# Minibinder mutations against a DUF101-domain-containing protein

The target was a DUF101-domain-containing protein from core chlorophytes, possibly a single domain of it.

Target sequence: MLLAGGSNLEEAFANAGLGMYNYMTPLTEIVPSCTWDFEVEGHDEQSLLYNFLDELLFVFSTDLLVCCELEVLHLDRETWKIRACGKGENFVRGQHASGTEIKAITYSAMQITEKDNDAEVFVIVDI

Starting binder sequence: GPKIRIDLDENESIVADADDVTEEDLLEFLAERTGLDSEALEKALKAFFEEIRSGKKKRKKLLIARSKGQFFAIVYDEDQ

A model of the two together, with the target as the first chain:
């Protein structure tokens, strides 16, 4: 029997997005009452990660949407497209604690690695 | 003086004065504590501190995520 939850980029990308949100507001306070789907695309692995995280910042900054659950449903390595699903709610000042604002994703030190049973991503952001 | 904060999970944070901590100290600590690939971690830490030394703004955060649900962050925070 093979391991059902093997390591992959989809999980590493999703965890990076959730970790990023958790710095801006504790996700333990976010109710997964709303669901939304989104797609992003890039032209290589790093631009795909950049655009994925940047989309999450964009929806937070424009619509105040925060995911407490996030899944990369499909990551296409031929076309460099992601289809993802987030669950969470709108951030409400006075209800949800404010953390550190993330101002920008950067390509500095960006690393995406896959090994036997683990995928790792490293990203520097401006705060 | 400027601070380095290391967040190992939601409930564990370590803060140190940036003047008291070297890149080698951080690399050894993080590699042992997290099990992250040490070559990738070393490359990331070098770039992180180079960004801090050369940047106009010194507030940077290195985000590290793994497929196994682990997330780590290193924050450099300049004094006011």
């Amino acid at each position: 029997m093979l391991l059902a939850g093997g390591s992959n980029l989809e999980e590493a990308f999703a965890n990076a997005g959730l970790g990023m949100y958790n710095y801006m507001t504790p996700l333990t306070e976010i109710v997964p009452s709303c669901t939304w789907d989104f797609e992003v695309e890039g032209h290589d692995e790093q631009s795909l990660l950049y655009n994925f995280l940047d989309e999450l910042l964009f929806v937070f900054s424009t619509d105040l949407l925060v995911c407490c659950e996030l899944e990369v449903l499909h990551l296409d390595r031929e076309t460099w497209k992601i289809r993802a699903c987030g669950k969470g709610e709108n951030f409400v000042r006075g209800q949800h604690a404010s953390g550190t604002e993330i101002k920008a994703i950067t390509y500095s030190a960006m690393q995406i690695t896959e090994k036997d049973n683990d995928a790792e991503v490293f990203v520097i952001v401006d705060i | 003086g400027p601070k380095i904060r290391i967040d190992l999970d939601e409930n564990e944070s370590i803060v140190a004065d940036a003047d008291d901590v070297t890149e080698e100290d951080l690399l050894e600590f993080l590699a042992e504590r997290t099990g992250l690939d040490s070559e990738a971690l070393e490359k990331a830490l070098k770039a992180f501190f180079e960004e801090i030394r050369s940047g106009k703004k010194k507030r940077k955060k290195l985000l590290i995520a793994r497929s196994k649900g682990q997330f780590f962050a290193i924050v450099y925070d300049e004094d006011q």

All structures and effects described here came from a structure prediction model, not from measurement, and may not reflect real binding.

## Design 1: Ser67→Val

Ser67→Val, in a binder loop, was predicted to be severely damaging. The serine had hydrogen-bonded to the target's Asp118, which valine's side chain cannot do. The valine lay against target Glu120 instead, and the whole binder shifted, suggesting that the polar contact had helped hold this pose. The starting binder remained the working design.

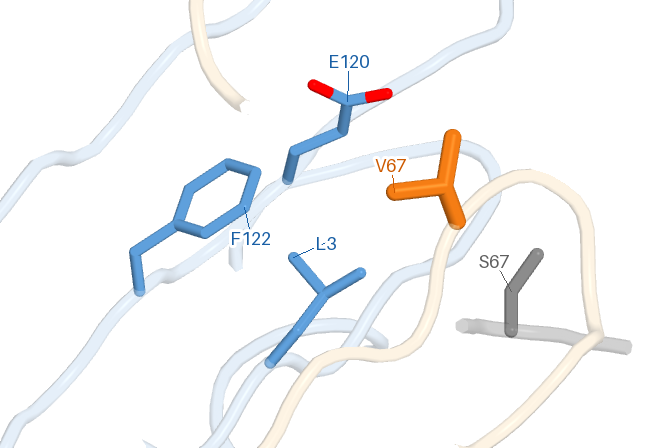
Ser67→Val near target Leu3, Glu120 and Phe122, with the old binder laid onto the new pose, the old side chain gray, the new one orange and target residues blue. In every panel, a dashed line is a polar contact in that particular model; the description keeps to bonds found in a majority of the models.

## Design 2: Ala44→Gln

Ala44→Gln, in the binder's second helix, came out far behind in the prediction. Glutamine kept alanine's contact with target Phe122 and added hydrogen bonds to Gln111 and the Ala109 backbone. However, binder Ala40, Lys43 and Ala47 all lost contacts, so the longer side chain probably disturbed the seating of the helix.

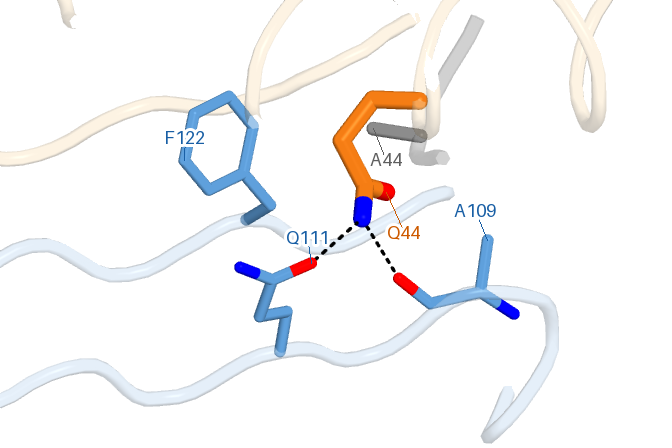
Ala44→Gln with target Ala109, Gln111 and Phe122.

## Design 3: Lys61→Val

With Lys61→Val in its third strand, the binder was predicted to bind more tightly. Lysine had only grazed the target, whereas valine packed against Tyr23, Val125 and Ile127 and formed a backbone hydrogen bond with Val125. A hydrophobic, strand-favoring residue plausibly helped the binder pair with the target's last strand. This became the working design.

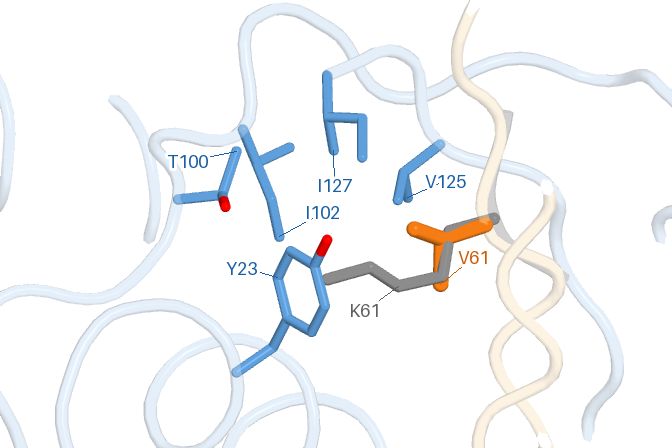
Lys61→Val with target Tyr23, Thr100, Ile102, Val125 and Ile127.

## Design 4: Ser67→Val

Ser67→Val, now made alongside Val61, was predicted to be tolerated. Serine's hydrogen bonds to target Asp118 and Ala119 disappeared, while valine rested against Asn8, Glu11 and Asp118. The improved strand pairing may have made the binder less reliant on this loop. The working design kept serine.

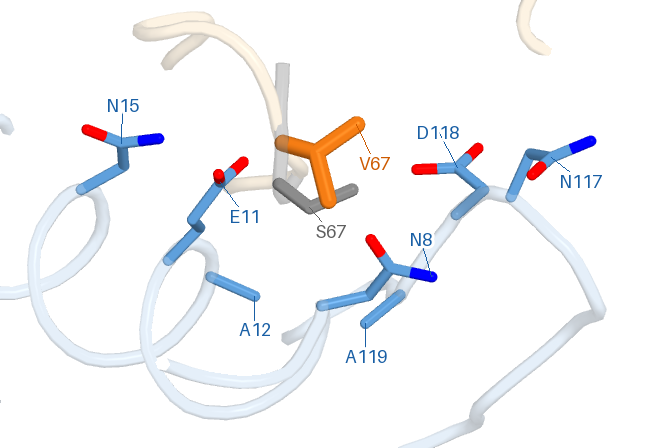
Ser67→Val with target Asn8, Glu11, Asp118 and Ala119.

## Design 5: Arg5→Phe

The prediction was essentially unchanged by Arg5→Phe in the binder's first strand. Arginine had only brushed target Tyr23, and phenylalanine found no lasting contact, so little was lost or gained at this position. The mutation was not kept.

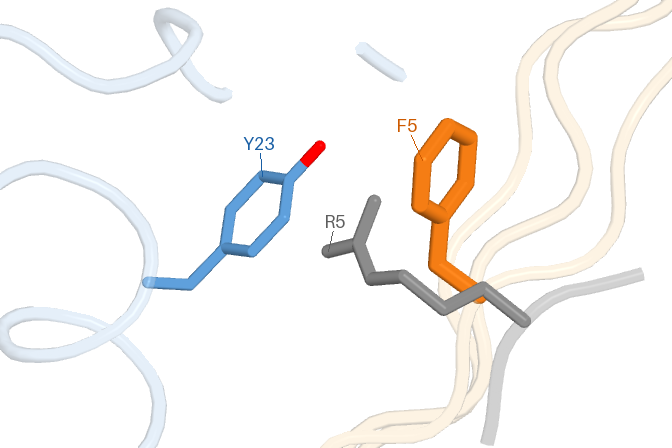
Arg5→Phe beside target Tyr23.

## Design 6: Leu63→Val

Leu63→Val, in the binder's third strand, was predicted to weaken binding. Valine preserved the packing and backbone hydrogen bond with target Val123 but lost leucine's contacts with Gly19 and Met20. It was probably too short to reach the target helix carrying those residues, and leucine stayed.

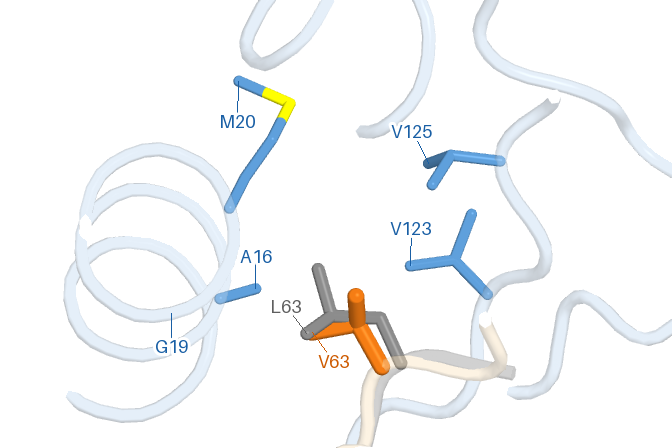
Leu63→Val with target Gly19, Met20 and Val123.

## Design 7: Lys43→Trp

Lys43→Trp, on the binder's second helix, came out level with the working design in the prediction. Lysine had leaned on target Gln111, which tryptophan hardly touched. That contact seemed to matter little, and the large ring brought nothing new, so it was left out.

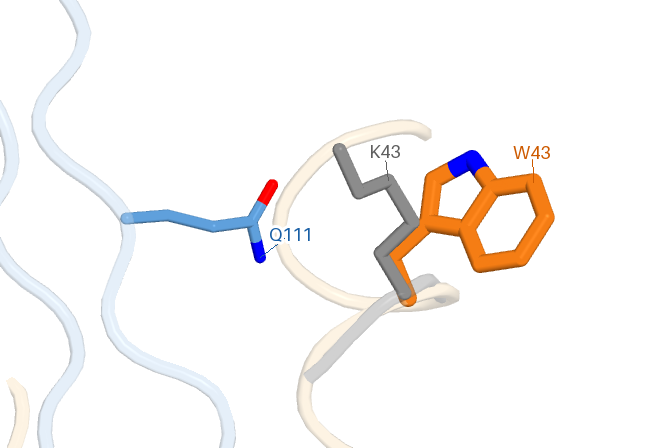
Lys43→Trp beside target Gln111.

## Design 8: Leu63→Phe

Leu63→Phe was predicted to be advantageous. The ring gave up leucine's packing on target Gly19 and Val123, but kept Met20 and reached Tyr23, Ile102 and Val125, with the backbone still bonded to Val123. It likely filled more of the hydrophobic space between the target's helix and strand. Phe63 joined Val61 in the working design.

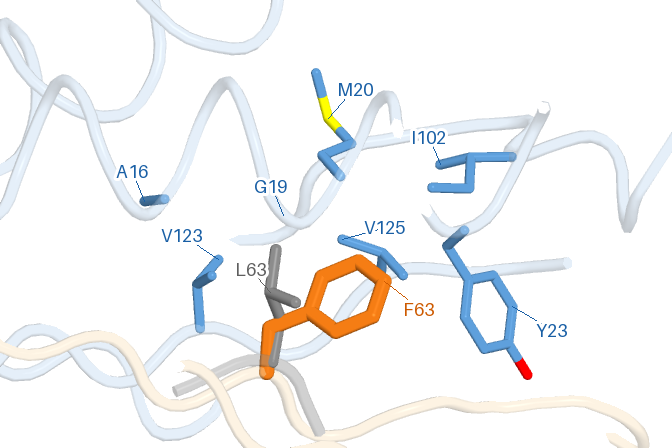
Leu63→Phe with target Met20, Tyr23, Ile102, Val123 and Val125.

## Design 9: Arg59→Tyr

A much weaker interaction was predicted for Arg59→Tyr, in the binder's third strand. Tyrosine removed a like-charge approach to target Lys103 and still packed on Ile127, but the backbone hydrogen bond to Ile127 was lost. The end of the strand pairing may have loosened, though the contacts did not fully explain so large a drop. Arginine was retained.

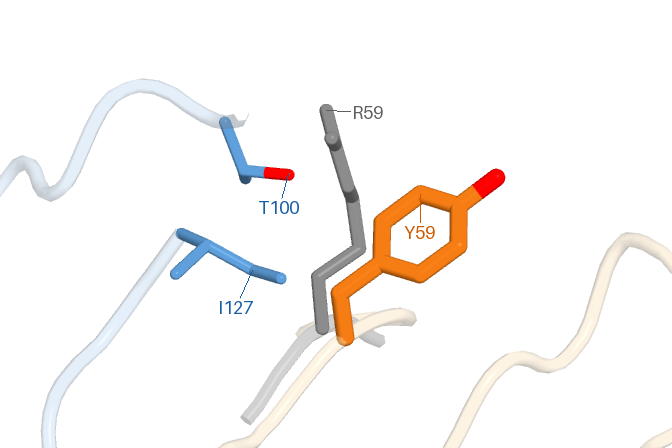
Arg59→Tyr with target Thr100 and Ile127.

## Design 10: Lys60→Met

Lys60→Met, at the next position along the strand, came out ahead in the prediction. Both residues packed on target Ile124. Lysine's salt bridge to Asp126 was lost, but binder Lys57 took it over, and binder Leu62 gained contacts with target Phe122 and Val123. A long, uncharged side chain may have suited this hydrophobic face better, even though binder Arg59 lost its backbone bond to Ile127. Met60 was carried into the working design.

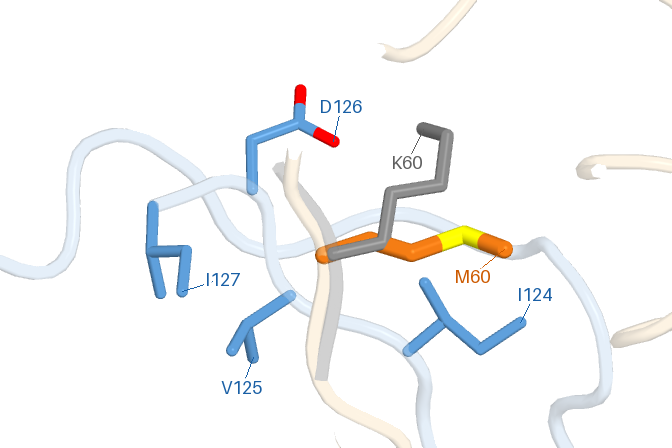
Lys60→Met with target Ile124, Val125, Asp126 and Ile127.

## Design 11: Phe63→Met

Phe63→Met was predicted to be tolerated, with no clear gain. Methionine lost the ring's contacts with target Tyr23 and Ile102 but spanned Met20, Val123 and Val125. Hydrophobic reach therefore seemed more important here than aromaticity. The working design kept phenylalanine.

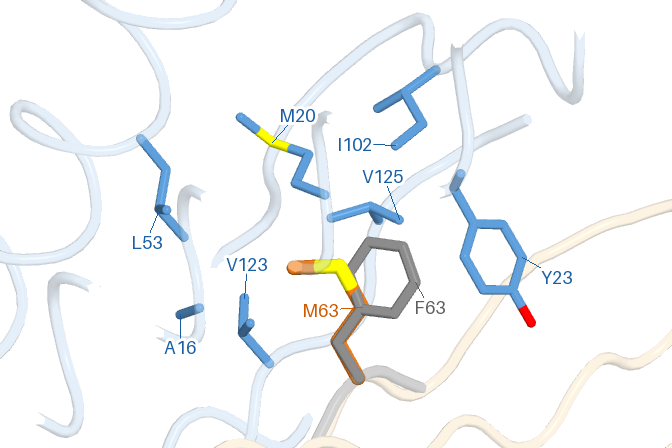
Phe63→Met with target Met20, Tyr23, Ile102, Val123 and Val125.

## Design 12: Ser67→Asn

Predicted binding stayed about the same with Ser67→Asn. Asparagine lost serine's hydrogen bond to target Asp118, kept those to the Ala119 backbone, and added bonds to Asn8 and the Asn117 backbone. One polar arrangement apparently stood in for another, and serine was left in place.

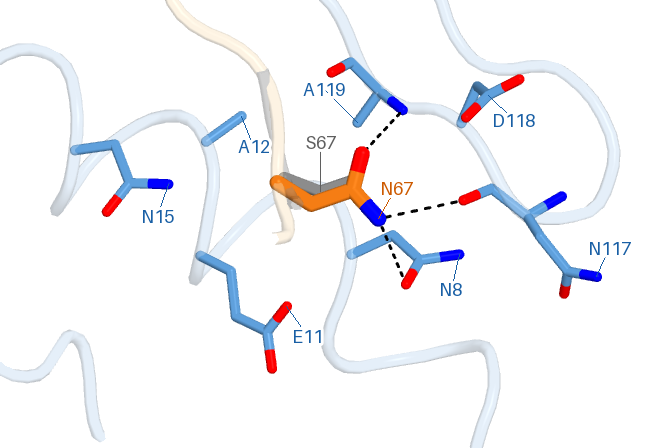
Ser67→Asn with target Asn8, Asn117, Asp118 and Ala119.

## Design 13: Phe71→Tyr

In the binder's fourth strand, Phe71→Tyr came out neither ahead nor behind in the prediction. The ring stayed on target Gly19 and traded Ala16 for Asn15, Leu18 and Asn22. This helix surface seemed to accept either aromatic residue, and the added hydroxyl found no hydrogen bond to the target. The mutation was not adopted.

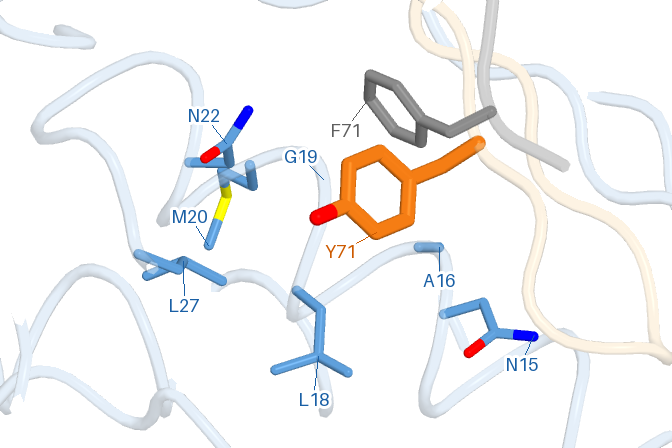
Phe71→Tyr with target Asn15, Ala16, Leu18, Gly19 and Asn22.

## Design 14: Ala44→Arg

Ala44→Arg was predicted to be highly damaging. Like glutamine earlier, arginine stayed on target Phe122 and hydrogen-bonded to Gln111 and the Ala109 backbone. Binder Ala40 again lost its bond to Gln111, and binder Leu41 came off Phe122. Both results suggested that the helix needed a small residue here to sit close, so alanine stayed.

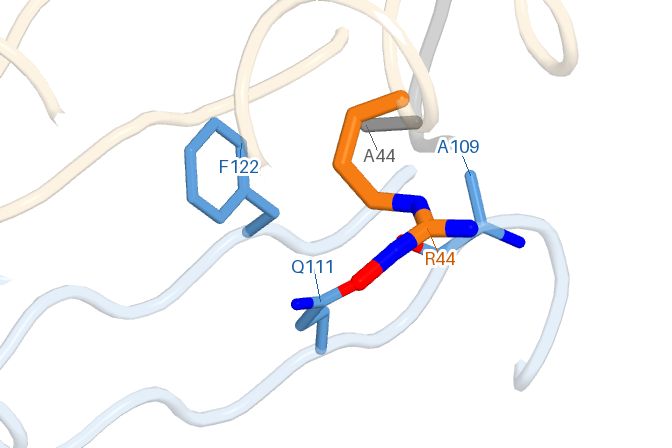
Ala44→Arg with target Ala109, Gln111 and Phe122.

## Design 15: Leu62→Trp

Leu62→Trp, in the binder's third strand, fell far behind the working design in the prediction. Leucine had packed on target Phe122, Val123 and Ile124. Tryptophan lost Val123, and binder Leu41 lost Phe122, hinting that the bulky ring crowded a site shared by the binder's strand and helix.

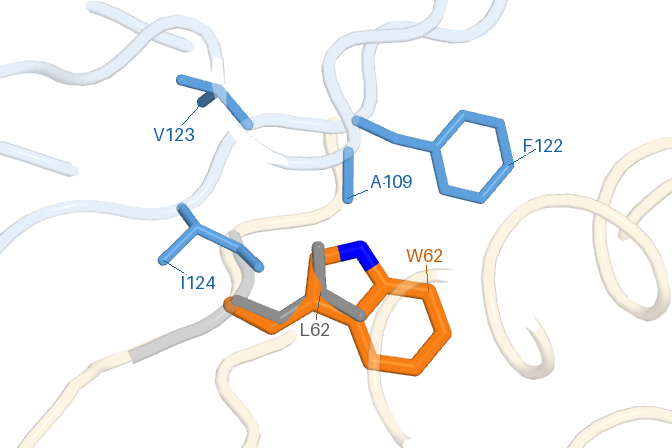
Leu62→Trp with target Ala109, Phe122, Val123 and Ile124.

## Design 16: Arg66→Trp

The binder carrying Arg66→Trp, at the end of its third strand, was predicted to bind more weakly. Tryptophan kept the backbone hydrogen bond to target Asn15, but merely lay against Asp118 and Glu120, where arginine had formed salt bridges. Binder Asp37 also lost its salt bridge to target Lys115. The acidic patch probably preferred a positive partner, and arginine was kept.

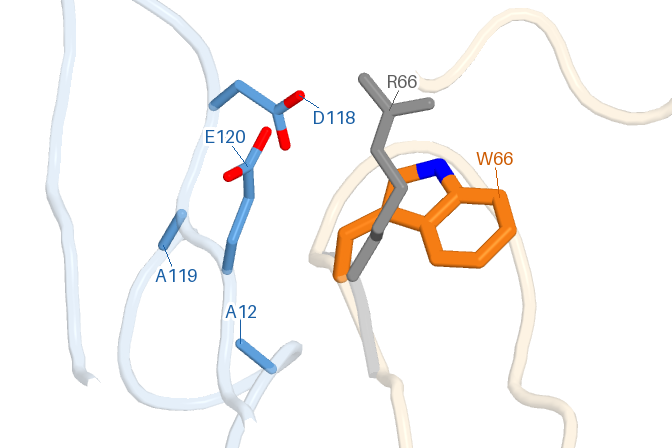
Arg66→Trp with target Asp118 and Glu120.

## Design 17: Leu62→Val

Leu62→Val was predicted to do heavy damage. Of leucine's target partners, the shorter valine kept only Ile124, losing Phe122 and Val123. Binder Asp37 also lost its hold on target Lys115 and Glu120. Valine was hydrophobic but apparently too small to fill the site, and it was dropped.

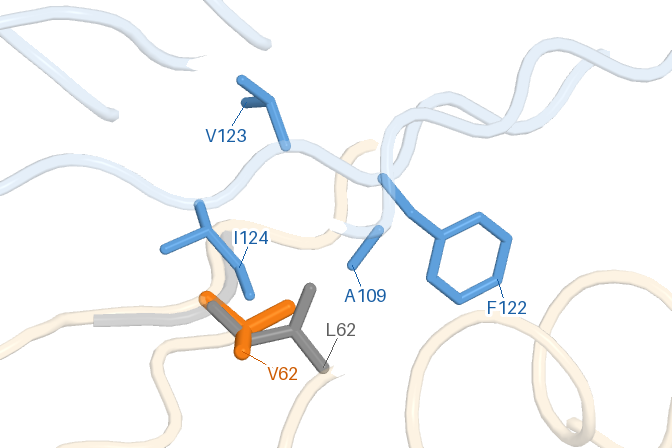
Leu62→Val with target Ala109, Phe122, Val123 and Ile124.

## Design 18: Leu62→Lys

With Leu62→Lys, predicted binding was much weaker. Lysine reached target Phe122 and Ile124 and hydrogen-bonded to the Ala109 backbone, yet lost Val123, as tryptophan and valine had. Binder Leu41 also left Phe122. Leucine's particular shape seemed to matter, and a charge in nonpolar surroundings may have added to the cost. Leucine remained.

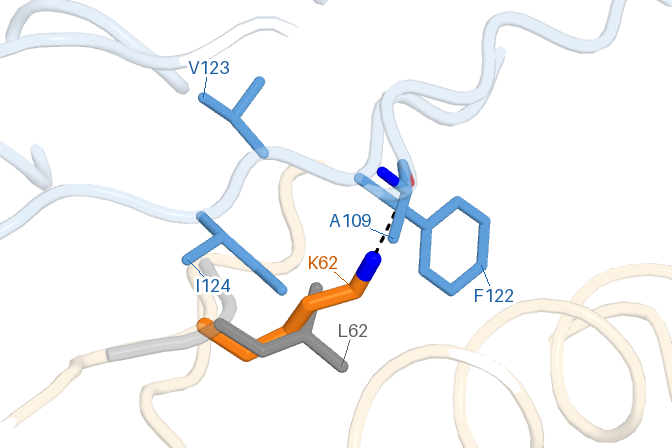
Leu62→Lys with target Ala109, Phe122, Val123 and Ile124.

## Design 19: Met60→Asn

Met60→Asn came out behind in the prediction. Methionine had packed on target Ile124, whereas the short, polar asparagine only skimmed Ile124 and Val125. Together with the earlier lysine, this suggested that the position preferred a side chain that was both long and nonpolar. Methionine was retained.

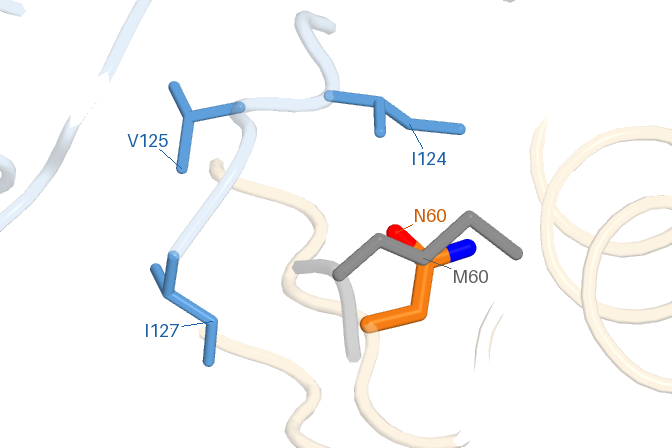
Met60→Asn with target Ile124, Val125 and Ile127.

## Final design: Lys60→Met, Lys61→Val and Leu63→Phe

Design 10, which combined these mutations, was the best overall. It came out far ahead of the starting binder in the prediction, with a confidently modelled interface.

Final binder sequence: GPKIRIDLDENESIVADADDVTEEDLLEFLAERTGLDSEALEKALKAFFEEIRSGKKKRMVLFIARSKGQFFAIVYDEDQ

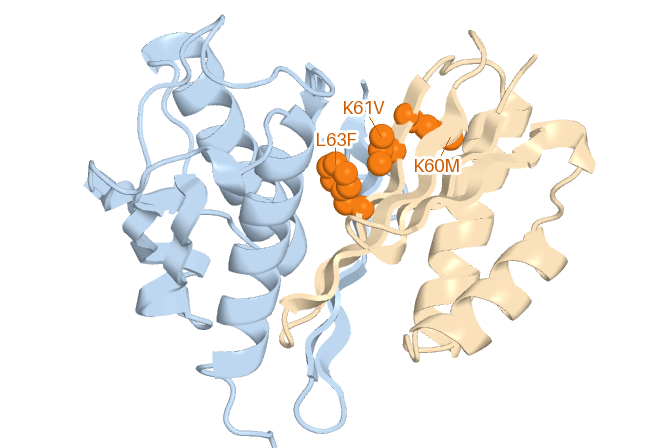
The final complex, with the target pale blue, the binder pale orange and the side chains that differ from the start shown as orange spheres.

## What the target wanted from a binder

The predictions favored a binder strand paired with the target's last strand, through backbone hydrogen bonds from binder positions 61, 63 and 65 to target Val125, Val123 and Val121. Hydrophobic side chains lined both faces. On one, Val61 covered target Ile127, and phenylalanine or methionine at 63 reached Met20 and Val125. On the other, Met60 covered target Ile124, and Leu62 fitted against Phe122, Val123 and Ile124 better than any replacement tried.

Around this core, the predictions favored a small residue at binder position 44, over target Phe122, and a positive one at 66, facing Asp118 and Glu120. Arginine was preferred to tyrosine at 59. Binder positions 5, 43 and 71 accepted the substitutions tried, as did 67 once Val61 was present.

The changes to avoid, according to the predictions, were shortening the hydrophobic side chains at 60, 62 or 63, putting bulk or charge at 62, removing the charge at 66, and lengthening 44. New side-chain hydrogen bonds at 44 and 62 did not make up for the packing lost with them.